# Reading an Antibody Interface on a Phage Tail Assembly Protein

The target is a phage tail assembly protein from an unclassified Amycolatopsis, and the sequence shown may be only one domain of it. Proteins of this class help build the tail a phage uses to deliver its DNA. The binder is an antibody Fv, one heavy and one light variable domain. All structures and outcomes here are computed by a prediction model, not measured, and real binding may differ.

Target sequence: MAAVAEHPVLRTEYPFALPRGYVDEQGKLHRDGLLRLATAKDELVAQAEPLVRQNPAYLSVYLIMQTVTRLGALPGVDRFVVEHLFASDLAFLQDLYRRVNQQGHTEAEVACPECGHQFLVDVAGAAPS

Starting antibody: VH: QVQLLESGAELARPGASVKLSCKASGYTFTRSDMQWVRQRPGQGLEWIGAIDPESGDTRYSQKFKGKATLTADTSSSTASMQLSSLASEDSAVYYCARVVQFKMYWGQGTSVTVSS VL: DIQMTQSPSSLSASLGGKVTITCKANQDIFNKLAWYQHKPGKGPRLLIYYASRLESGISSRFSGSGSGRDYSFSISNLEPEDAATYYCLQLQLLSATFGGGTKLEIK

The two are predicted to dock like this:
Amino acid sequence: MAAVAEHPVLRTEYPFALPRGYVDEQGKLHRDGLLRLATAKDELVAQAEPLVRQNPAYLSVYLIMQTVTRLGALPGVDRFVVEHLFASDLAFLQDLYRRVNQQGHTEAEVACPECGHQFLVDVAGAAPS
Amino acid sequence: QVQLLESGAELARPGASVKLSCKASGYTFTRSDMQWVRQRPGQGLEWIGAIDPESGDTRYSQKFKGKATLTADTSSSTASMQLSSLASEDSAVYYCARVVQFKMYWGQGTSVTVSS
Amino acid sequence: DIQMTQSPSSLSASLGGKVTITCKANQDIFNKLAWYQHKPGKGPRLLIYYASRLESGISSRFSGSGSGRDYSFSISNLEPEDAATYYCLQLQLLSATFGGGTKLEIK
Repeated sequence: MAAVAEHPVLRTEYPFALPRGYVDEQGKLHRDGLLRLATAKDELVAQAEPLVRQNPAYLSVYLIMQTVTRLGALPGVDRFVVEHLFASDLAFLQDLYRRVNQQGHTEAEVACPECGHQFLVDVAGAAPS
Repeated sequence: QVQLLESGAELARPGASVKLSCKASGYTFTRSDMQWVRQRPGQGLEWIGAIDPESGDTRYSQKFKGKATLTADTSSSTASMQLSSLASEDSAVYYCARVVQFKMYWGQGTSVTVSS
Repeated sequence: DIQMTQSPSSLSASLGGKVTITCKANQDIFNKLAWYQHKPGKGPRLLIYYASRLESGISSRFSGSGSGRDYSFSISNLEPEDAATYYCLQLQLLSATFGGGTKLEIK
């Protein structure tokens, strides 16, 4: 009951669905996955990588490969998988990474275009437009 | 039908160099890292280093810096390791192994014997 | 650098029994750990990947578990062909680290 509220539980993994999906070498589509919270160690390791030091644009690629713990039926998400994502899927994961690690949730406020009422939608479980 | 075909056994004198090859088939060569590992008689597995065949980027175990040199030829789908300044302790079986999505798949191994 | 401490270094067990081998990392490796069987004259064979996932074609007598820094591998209903050396292997980015190995003898 609401009068006996439990302490908030920190969520450490967040489910998502990619807008387009990753197509493996066998032509199978992988869309549903899990993203875990990053740690300070994840950031330090990624920044020390030679490729990231040579090209800082790879920082988010490394952080995504470190924190996506499942994508479809793939054995794992390595650098080659992230590099071969559709651009919209990569952008989706970059935004999701930022939201979960900065805000701790995947909800966005939106407004009804007809009436202006604001409400929450979950951007992780829906295909972005 | 992924296959890693390693080159044949090598016999060398101390101080010489050898070049071992690993020909890949059955997958897209540039979409997997290639690792090299050795096992000396009666010892455990030792990681030597790895190469990204697409970029040519390499990483070596500290023990093997200056000893091993890794290359990859994408036109022939062949990874190679040159071992220099061979000594008796370099006598071992050398494996190449394909790494994809945190799984390592191994070749059959190449025996290198260094004897005076 | 990541270091893996595998134990025991050797063990002996009876047919039909069960054995458990452990690997401890010096830092969290986020389940990026695999278990391999190695017999003389052959390349190592993948058994378990991503800490607990059974490789295709491998008997369900093999299992893996663990998270963080602490990982375990078990073989149940031991058979004579299970005599081998077993290794844990951590893969992270462009590098690999092996445990010291466990030689299993079947008596």

Residues are numbered sequentially along each chain shown, not by an antibody numbering scheme.

The site on the target is mostly helical, with a loop running from L74 to D78. It mixes characters: acidic spots at E25, E49 and E83, a basic one at R79, and greasy or aromatic surface at L51, Y58, Y62, M65 and F80. In the starting model, the heavy chain covers E25, R79 and much of the loop, while the light chain reaches R36, Q66, P75 and the helices around Y62.

Each candidate below changes the parent sequence, meaning the best design so far. Try to answer each problem before reading its solution.

## The E25 edge and the P75 loop

Problem 1. A candidate carries heavy R31D/Q101L and light F30Y. In the parent sequence, heavy R31 packs against target E25. Heavy Q101 lies along P75, G76, D78 and V81, and its backbone hydrogen-bonds to D78. Light F30 rests on R36. Does the variant retain, exceed or fall short of the parent's predicted binding?

Solution. It falls far short, by prediction. The model gives no trustworthy placement, so no new contacts can be read. One likely factor is charge: R31D sets an acid where a base faced acidic E25. The three replacements are not separated, and the parent stays.

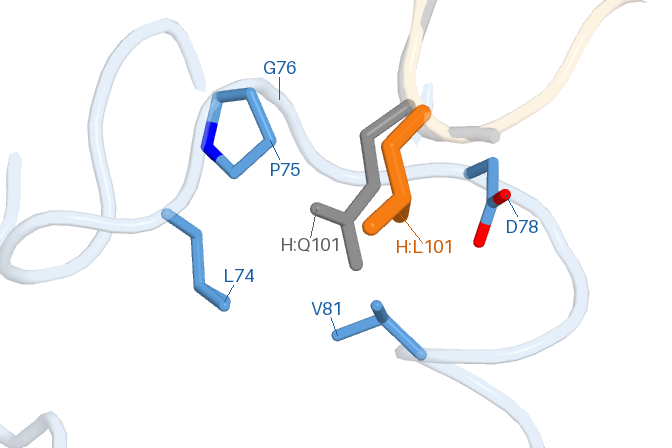
Close-up of heavy Q101L with target residues L74, P75, G76, D78 and V81; the old side chain is gray, the new one orange and the target blue. The close-ups each come from a single predicted structure, whose polar contacts are dashed; the text goes by what most predictions agree on, which may be fewer bonds.

Problem 2. Now heavy R31A joins light Y49N. R31 again starts against E25, and light Y49 packs on P75. Would this pair disrupt binding to the target?

Solution. Yes, binding is predicted to be badly disrupted, and again the pose is too uncertain to interpret. Alanine has no charge to offer E25, which may contribute, but Y49N could matter as much. The parent is unchanged.

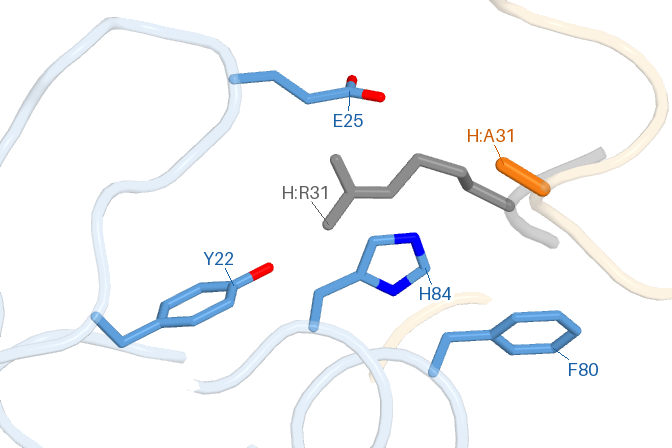
Close-up of heavy R31A laid onto the earlier design's pose, with target residues Y22, E25, F80 and H84.

Problem 3. Heavy Q101H stands alone. Q101 touches P75, G76, D78 and V81, with its backbone hydrogen-bonded to D78. What is the effect on affinity?

Solution. No discernible effect is predicted. H101 still packs on P75 and G76, and its backbone keeps the bond to D78. Its side chain adds a hydrogen bond to the backbone of G76, while the packing on D78 and V81 goes. Histidine, like glutamine, is polar and can hydrogen-bond, which probably explains the even trade. The parent keeps Q101.

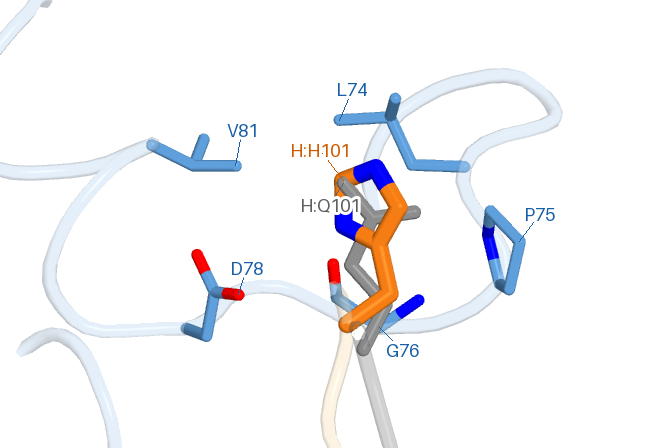
Close-up of heavy Q101H with target residues L74, P75, G76, D78 and V81.

Problem 4. Heavy R31F is paired with light Y49R. The old residues pack on E25 and P75 respectively. True or false: this variant would outperform the parent sequence in binding the target?

Solution. False; it is predicted to underperform by a wide margin, with no dependable pose. Phenylalanine cannot answer the charge of E25, a plausible part of the problem, though Y49R changes a second contact at once. The parent stays.

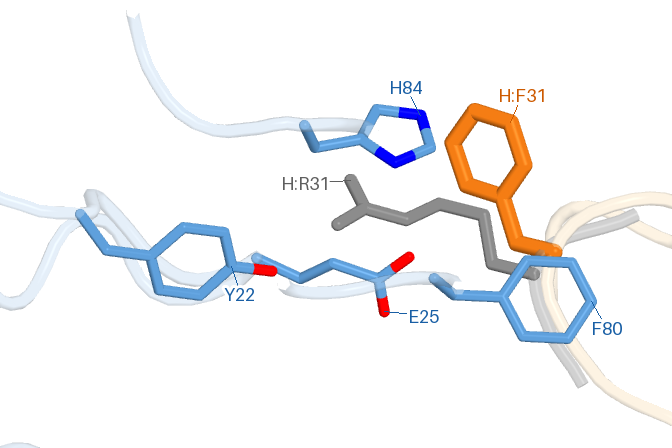
Close-up of heavy R31F laid onto the earlier design's pose, with target residues Y22, E25, F80 and H84.

Problem 5. Heavy Q101H returns, now with light F30Y/S52D. Q101 sits on the loop as before, F30 packs on R36, and S52 has no steady contact with the target. Does the trio help or hurt?

Solution. It helps, by a plain predicted margin. H101 makes the same contacts as in Problem 3, Y30 still packs on R36, and D52 on the light chain touches nothing steadily. Since Q101H alone merely ties, the gain seems to need the light-chain replacements, but the contacts do not show why or which one matters. All three are carried forward into a new parent sequence.

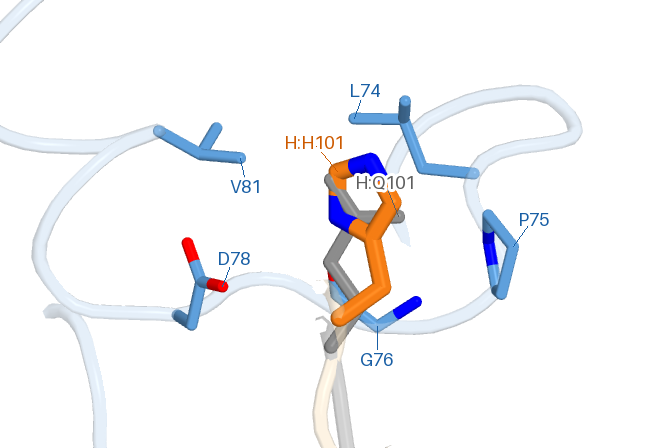
Close-up of heavy Q101H with target residues L74, P75, G76, D78 and V81.

## The charged patch at R79

Problem 6. Heavy D52G removes a side chain that forms a salt bridge with target R79 and packs on F80. Could it boost the predicted binding?

Solution. Yes, and the predicted gain is large. G52 hardly meets R79, but heavy D57 now forms a salt bridge with R79 and packs on L51. Heavy E54 is also no longer close to the like-charged E83. A likely reading is that tiny glycine makes room for the loop to settle with another acid serving R79. This replacement acts alone, so the gain is its own, and G52 joins the parent.

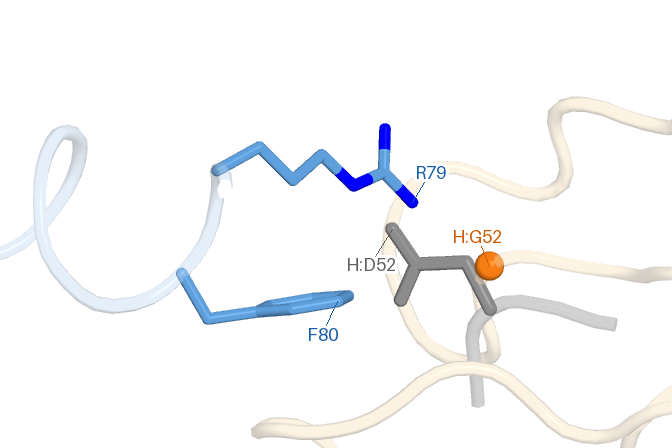
Close-up of heavy D52G with target residues R79 and F80.

## The light-chain face

Problem 7. The candidate is light Y49F/Y50H. Y49 packs on P75, while Y50 only grazes T69 and P75. Does it retain, exceed or fall short of the parent's predicted binding?

Solution. It retains it. F49 still packs on P75, probably because it keeps the aromatic ring, and H50 grazes the same two residues. Elsewhere, light K32 and the backbone of light Q92 lose hydrogen bonds to Q66, and light R53 loses one to the backbone of P75. In exchange, heavy R31 gains a salt bridge with E25, heavy K103 packs on P75 and light L93 on V45. The parent is kept.

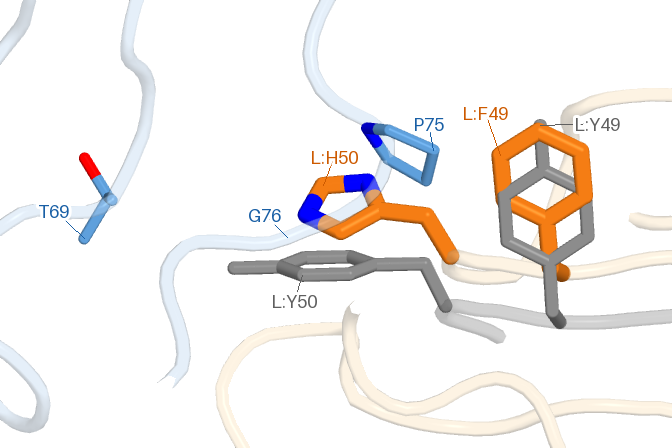
Close-up of light Y49F and Y50H with target residues T69, P75 and G76.

Problem 8. Light L94P changes a leucine that packs on E49, L51, Y62 and M65. Would it disrupt binding to the target?

Solution. Yes, a plain loss is predicted. P94 keeps only E49. Light L93 picks up Y62, and heavy R31 gains a salt bridge with E25 and packing on F80, but R31 leaves H84 and heavy T28 loses its hydrogen bond to E25. The smaller proline probably fills the greasy surface less well. L94 stays in the parent.

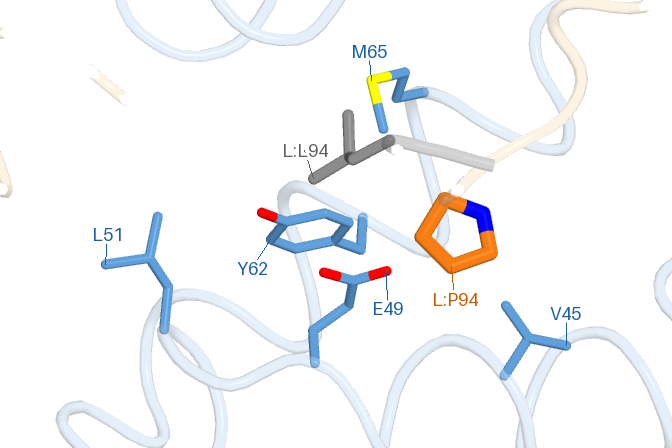
Close-up of light L94P with target residues V45, E49, L51, Y62 and M65.

Problem 9. Light K32P/Y50F comes next. K32 hydrogen-bonds to Q66, and Y50 lightly touches T69 and P75. What happens to affinity?

Solution. A large decrease is predicted. P32 has no steady contact, and F50 brushes P75 and G76. On the heavy chain, R31 trades H84 for F80, D33 stops packing on F80, E54 gains a hydrogen bond to H84 and H101 packs on L74. The missing K32 bond cannot be the whole story, because Problem 7 loses it without a predicted cost. Proline's stiffness may disturb the loop, but the pair is not separated. The parent stands.

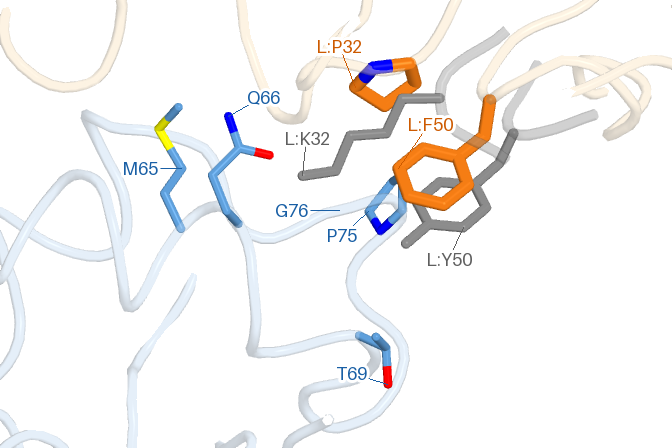
Close-up of light K32P and Y50F with target residues M65, Q66, T69, P75 and G76.

## From the heavy-chain loops to the light-chain rim

Problem 10. Heavy S32M/H101E is combined with light Q92Y. S32 only skims F80. H101 packs on P75 and G76, with its side chain bonded to the backbone of G76 and its own backbone to D78. Q92 hydrogen-bonds to Q66, partly through its backbone. True or false: the variant would outperform the parent sequence?

Solution. False; a much weaker binder is predicted, without a reliable pose. H101E brings a negative charge near D78, a likely handicap, but any of the three could be responsible. The parent is unchanged.

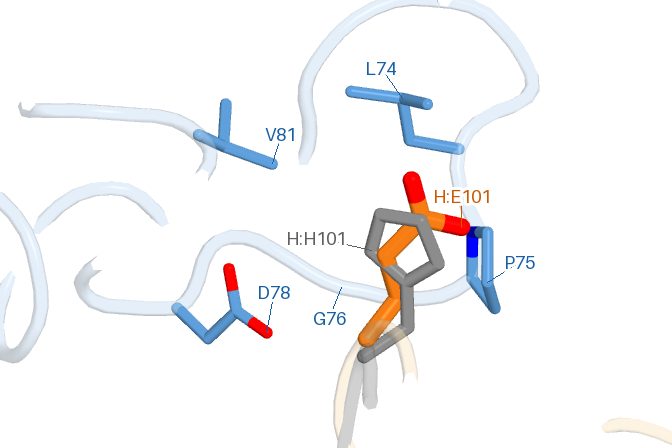
Close-up of heavy H101E with target residues L74, P75, G76, D78 and V81.

Problem 11. Three heavy replacements arrive together: T28L/R31K/D33Y. T28 hydrogen-bonds to E25. R31 packs on E25 and H84 and hydrogen-bonds to H84. D33 forms a salt bridge with R79 and packs on F80. Does the set help or hurt?

Solution. It hurts, with a large predicted loss and no pose worth reading. D33Y takes away a negative charge facing R79, which may weigh heavily. Lysine at 31 preserves the positive charge, yet it cannot be judged in this company. The parent stays.

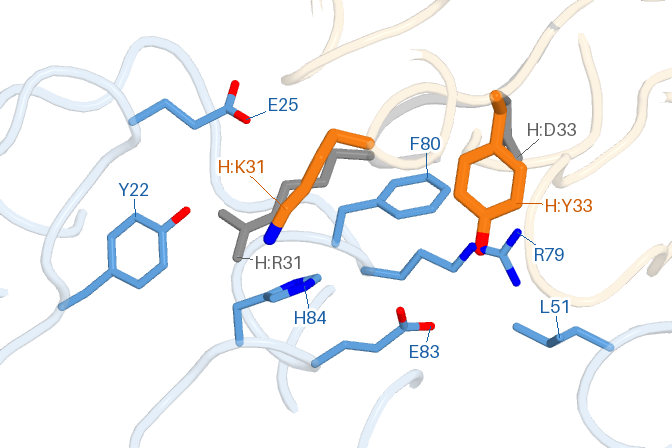
Close-up of heavy R31K and D33Y laid onto the earlier design's pose, with target residues Y22, E25, L51, R79, F80, E83 and H84.

Problem 12. Light R53G removes a side chain that hydrogen-bonds to the backbone of P75. Could it boost the predicted binding?

Solution. No, it likely reduces it, by a plain margin. G53 makes no steady contact. Heavy R59 turns from like-charged R79 to a salt bridge with E49, heavy K103 packs on P75 and light L93 on V45, but heavy R31 no longer packs on E25 and light Q92's backbone loses Q66. Losing the arginine's polar reach may contribute, although Problem 7 loses the same P75 bond at no predicted cost, so the contacts explain this only in part. R53 remains.

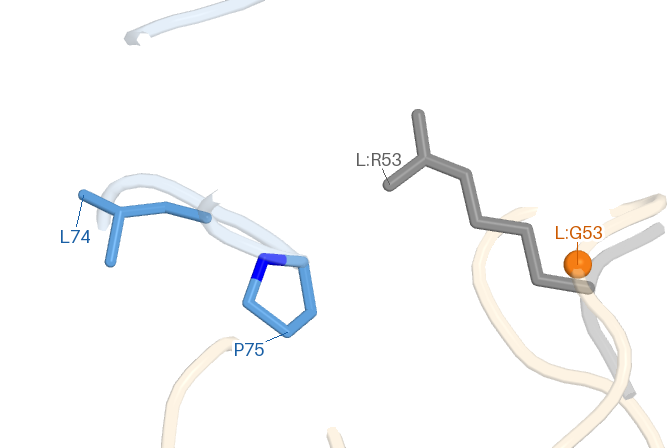
Close-up of light R53G with target residues L74 and P75.

## CDR-H2 and the loop revisited

Problem 13. Heavy S55L/V99D is the candidate. S55 scarcely meets R79, and V99 has no steady target contact. Does the variant retain, exceed or fall short of the parent's predicted binding?

Solution. It exceeds it, plainly. L55 packs on L51 and Y58, while D99 still touches nothing steadily. Heavy R31 gains a hydrogen bond to Y22 and a salt bridge with E25 but loses its bond to H84. Heavy K103 packs on P75, heavy F102 leaves G76, and light K32 loses Q66. Greasy leucine meeting greasy surface is the likely benefit, though V99D is not tested apart. Both are carried forward.

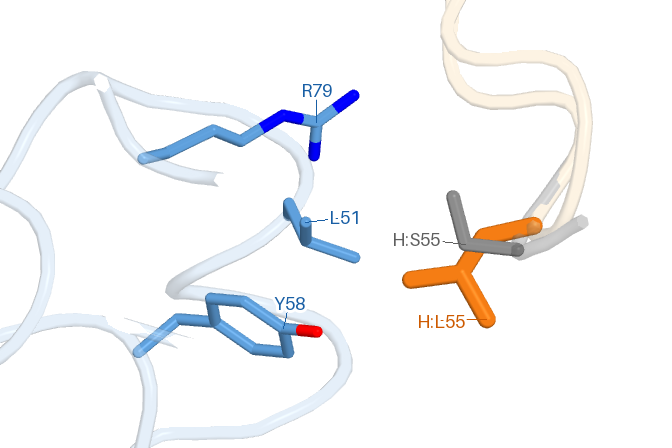
Close-up of heavy S55L with target residues L51, Y58 and R79.

Problem 14. Heavy K103R is joined by light Y49N. Both old residues pack on P75. Would the pair disrupt binding?

Solution. Yes, a plain loss is predicted. R103 still packs on P75, but N49 hardly reaches it. Heavy H101 swaps its bond to the G76 backbone for a hydrogen bond to D78, and packs on D78 and V81. Asparagine's lack of an aromatic ring is the likelier weakness, though the two changes come together. The parent stays.

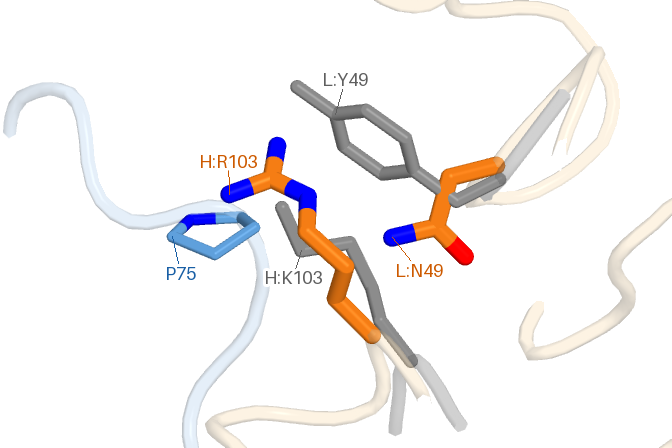
Close-up of heavy K103R and light Y49N with target residue P75.

Problem 15. Light Y50H is tried alone. In this parent, Y50's side chain hydrogen-bonds to the backbone of T69. What is the effect on affinity?

Solution. No discernible effect is predicted. H50 only skims T69 and P75. Heavy H101 again trades the G76 backbone for D78, and heavy F102 packs on G76. These small shifts may offset the lost bond. The parent keeps Y50.

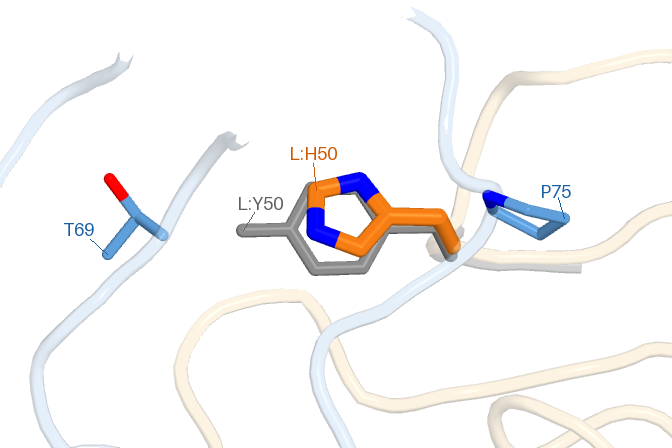
Close-up of light Y50H with target residues T69 and P75.

Problem 16. The candidate is heavy R31N/D33Y/D57L. R31 hydrogen-bonds to Y22, forms a salt bridge with E25 and packs on E25 and H84. D33 and D57 both form salt bridges with R79, and D33 packs on F80. True or false: the variant would outperform the parent sequence?

Solution. False; it is predicted to underperform badly. N31 hydrogen-bonds to E25 and packs on F80. Y33 packs on R79 and F80, with hydrogen bonds to R79 and the F80 backbone. L57 packs on L51 and R79. Yet T28 loses E25, L55 loses L51 and Y58, and E54 again sits near like-charged E83. New contacts probably do not repay the loss of both acids facing R79, though the share of each replacement is unknown.

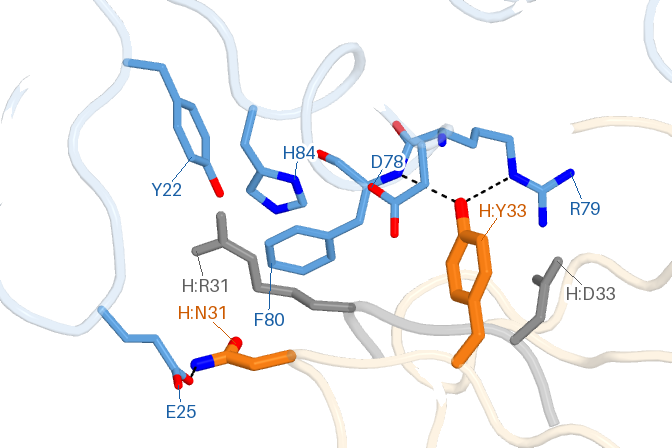
Close-up of heavy R31N and D33Y with target residues Y22, E25, D78, R79, F80 and H84.

## The final design

The best design is therefore the parent from Problem 13. It carries heavy D52G/S55L/V99D/Q101H and light F30Y/S52D, and its predicted binding is far better than the starting antibody's.

Final antibody: VH: QVQLLESGAELARPGASVKLSCKASGYTFTRSDMQWVRQRPGQGLEWIGAIGPELGDTRYSQKFKGKATLTADTSSSTASMQLSSLASEDSAVYYCARDVHFKMYWGQGTSVTVSS VL: DIQMTQSPSSLSASLGGKVTITCKANQDIYNKLAWYQHKPGKGPRLLIYYADRLESGISSRFSGSGSGRDYSFSISNLEPEDAATYYCLQLQLLSATFGGGTKLEIK

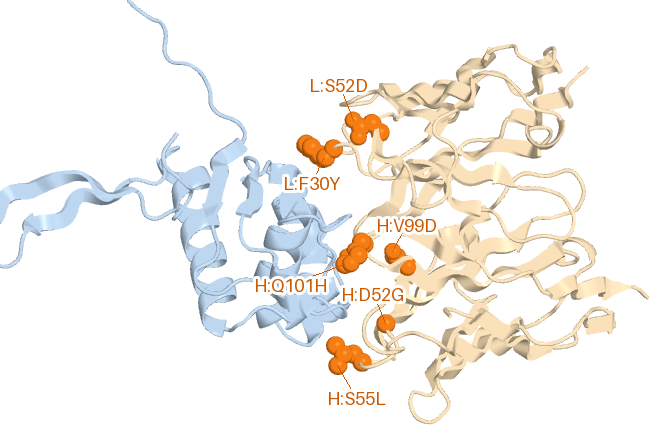
The whole final complex, with the target pale blue, the binder pale orange and the side chains that differ from the start as orange spheres.

## What this target wants from a binder

The predictions favor acids facing R79, supplied by heavy D33 and D57, with a small glycine at heavy 52. Only the glycine is tested alone; the candidates that lose D33 or D57 change other residues too.

Near E25, they favor arginine at heavy 31. Every candidate that replaces it, whether with an acidic, small, aromatic, basic or polar residue, does far worse, but always alongside other changes. Heavy T28 adds a polar contact there.

Over L51 and Y58, a greasy side chain at heavy 55 looks useful. On the light chain, leucine at 94 suits the helical surface better than proline, and arginine at 53 does better than glycine; both comparisons are clean.

Around P75, an aromatic residue at light 49 seems wise: phenylalanine holds level, while asparagine and arginine appear only in losing combinations. Heavy 101 accepts glutamine or histidine, whereas leucine and glutamate appear only in failed groups. Light 50 tolerates tyrosine or histidine.

What to avoid, as far as the predictions go, is stripping charge from the E25 and R79 contacts, or placing proline in the light-chain loops that face the helices. A new contact is no guarantee either, since several losing candidates gain some.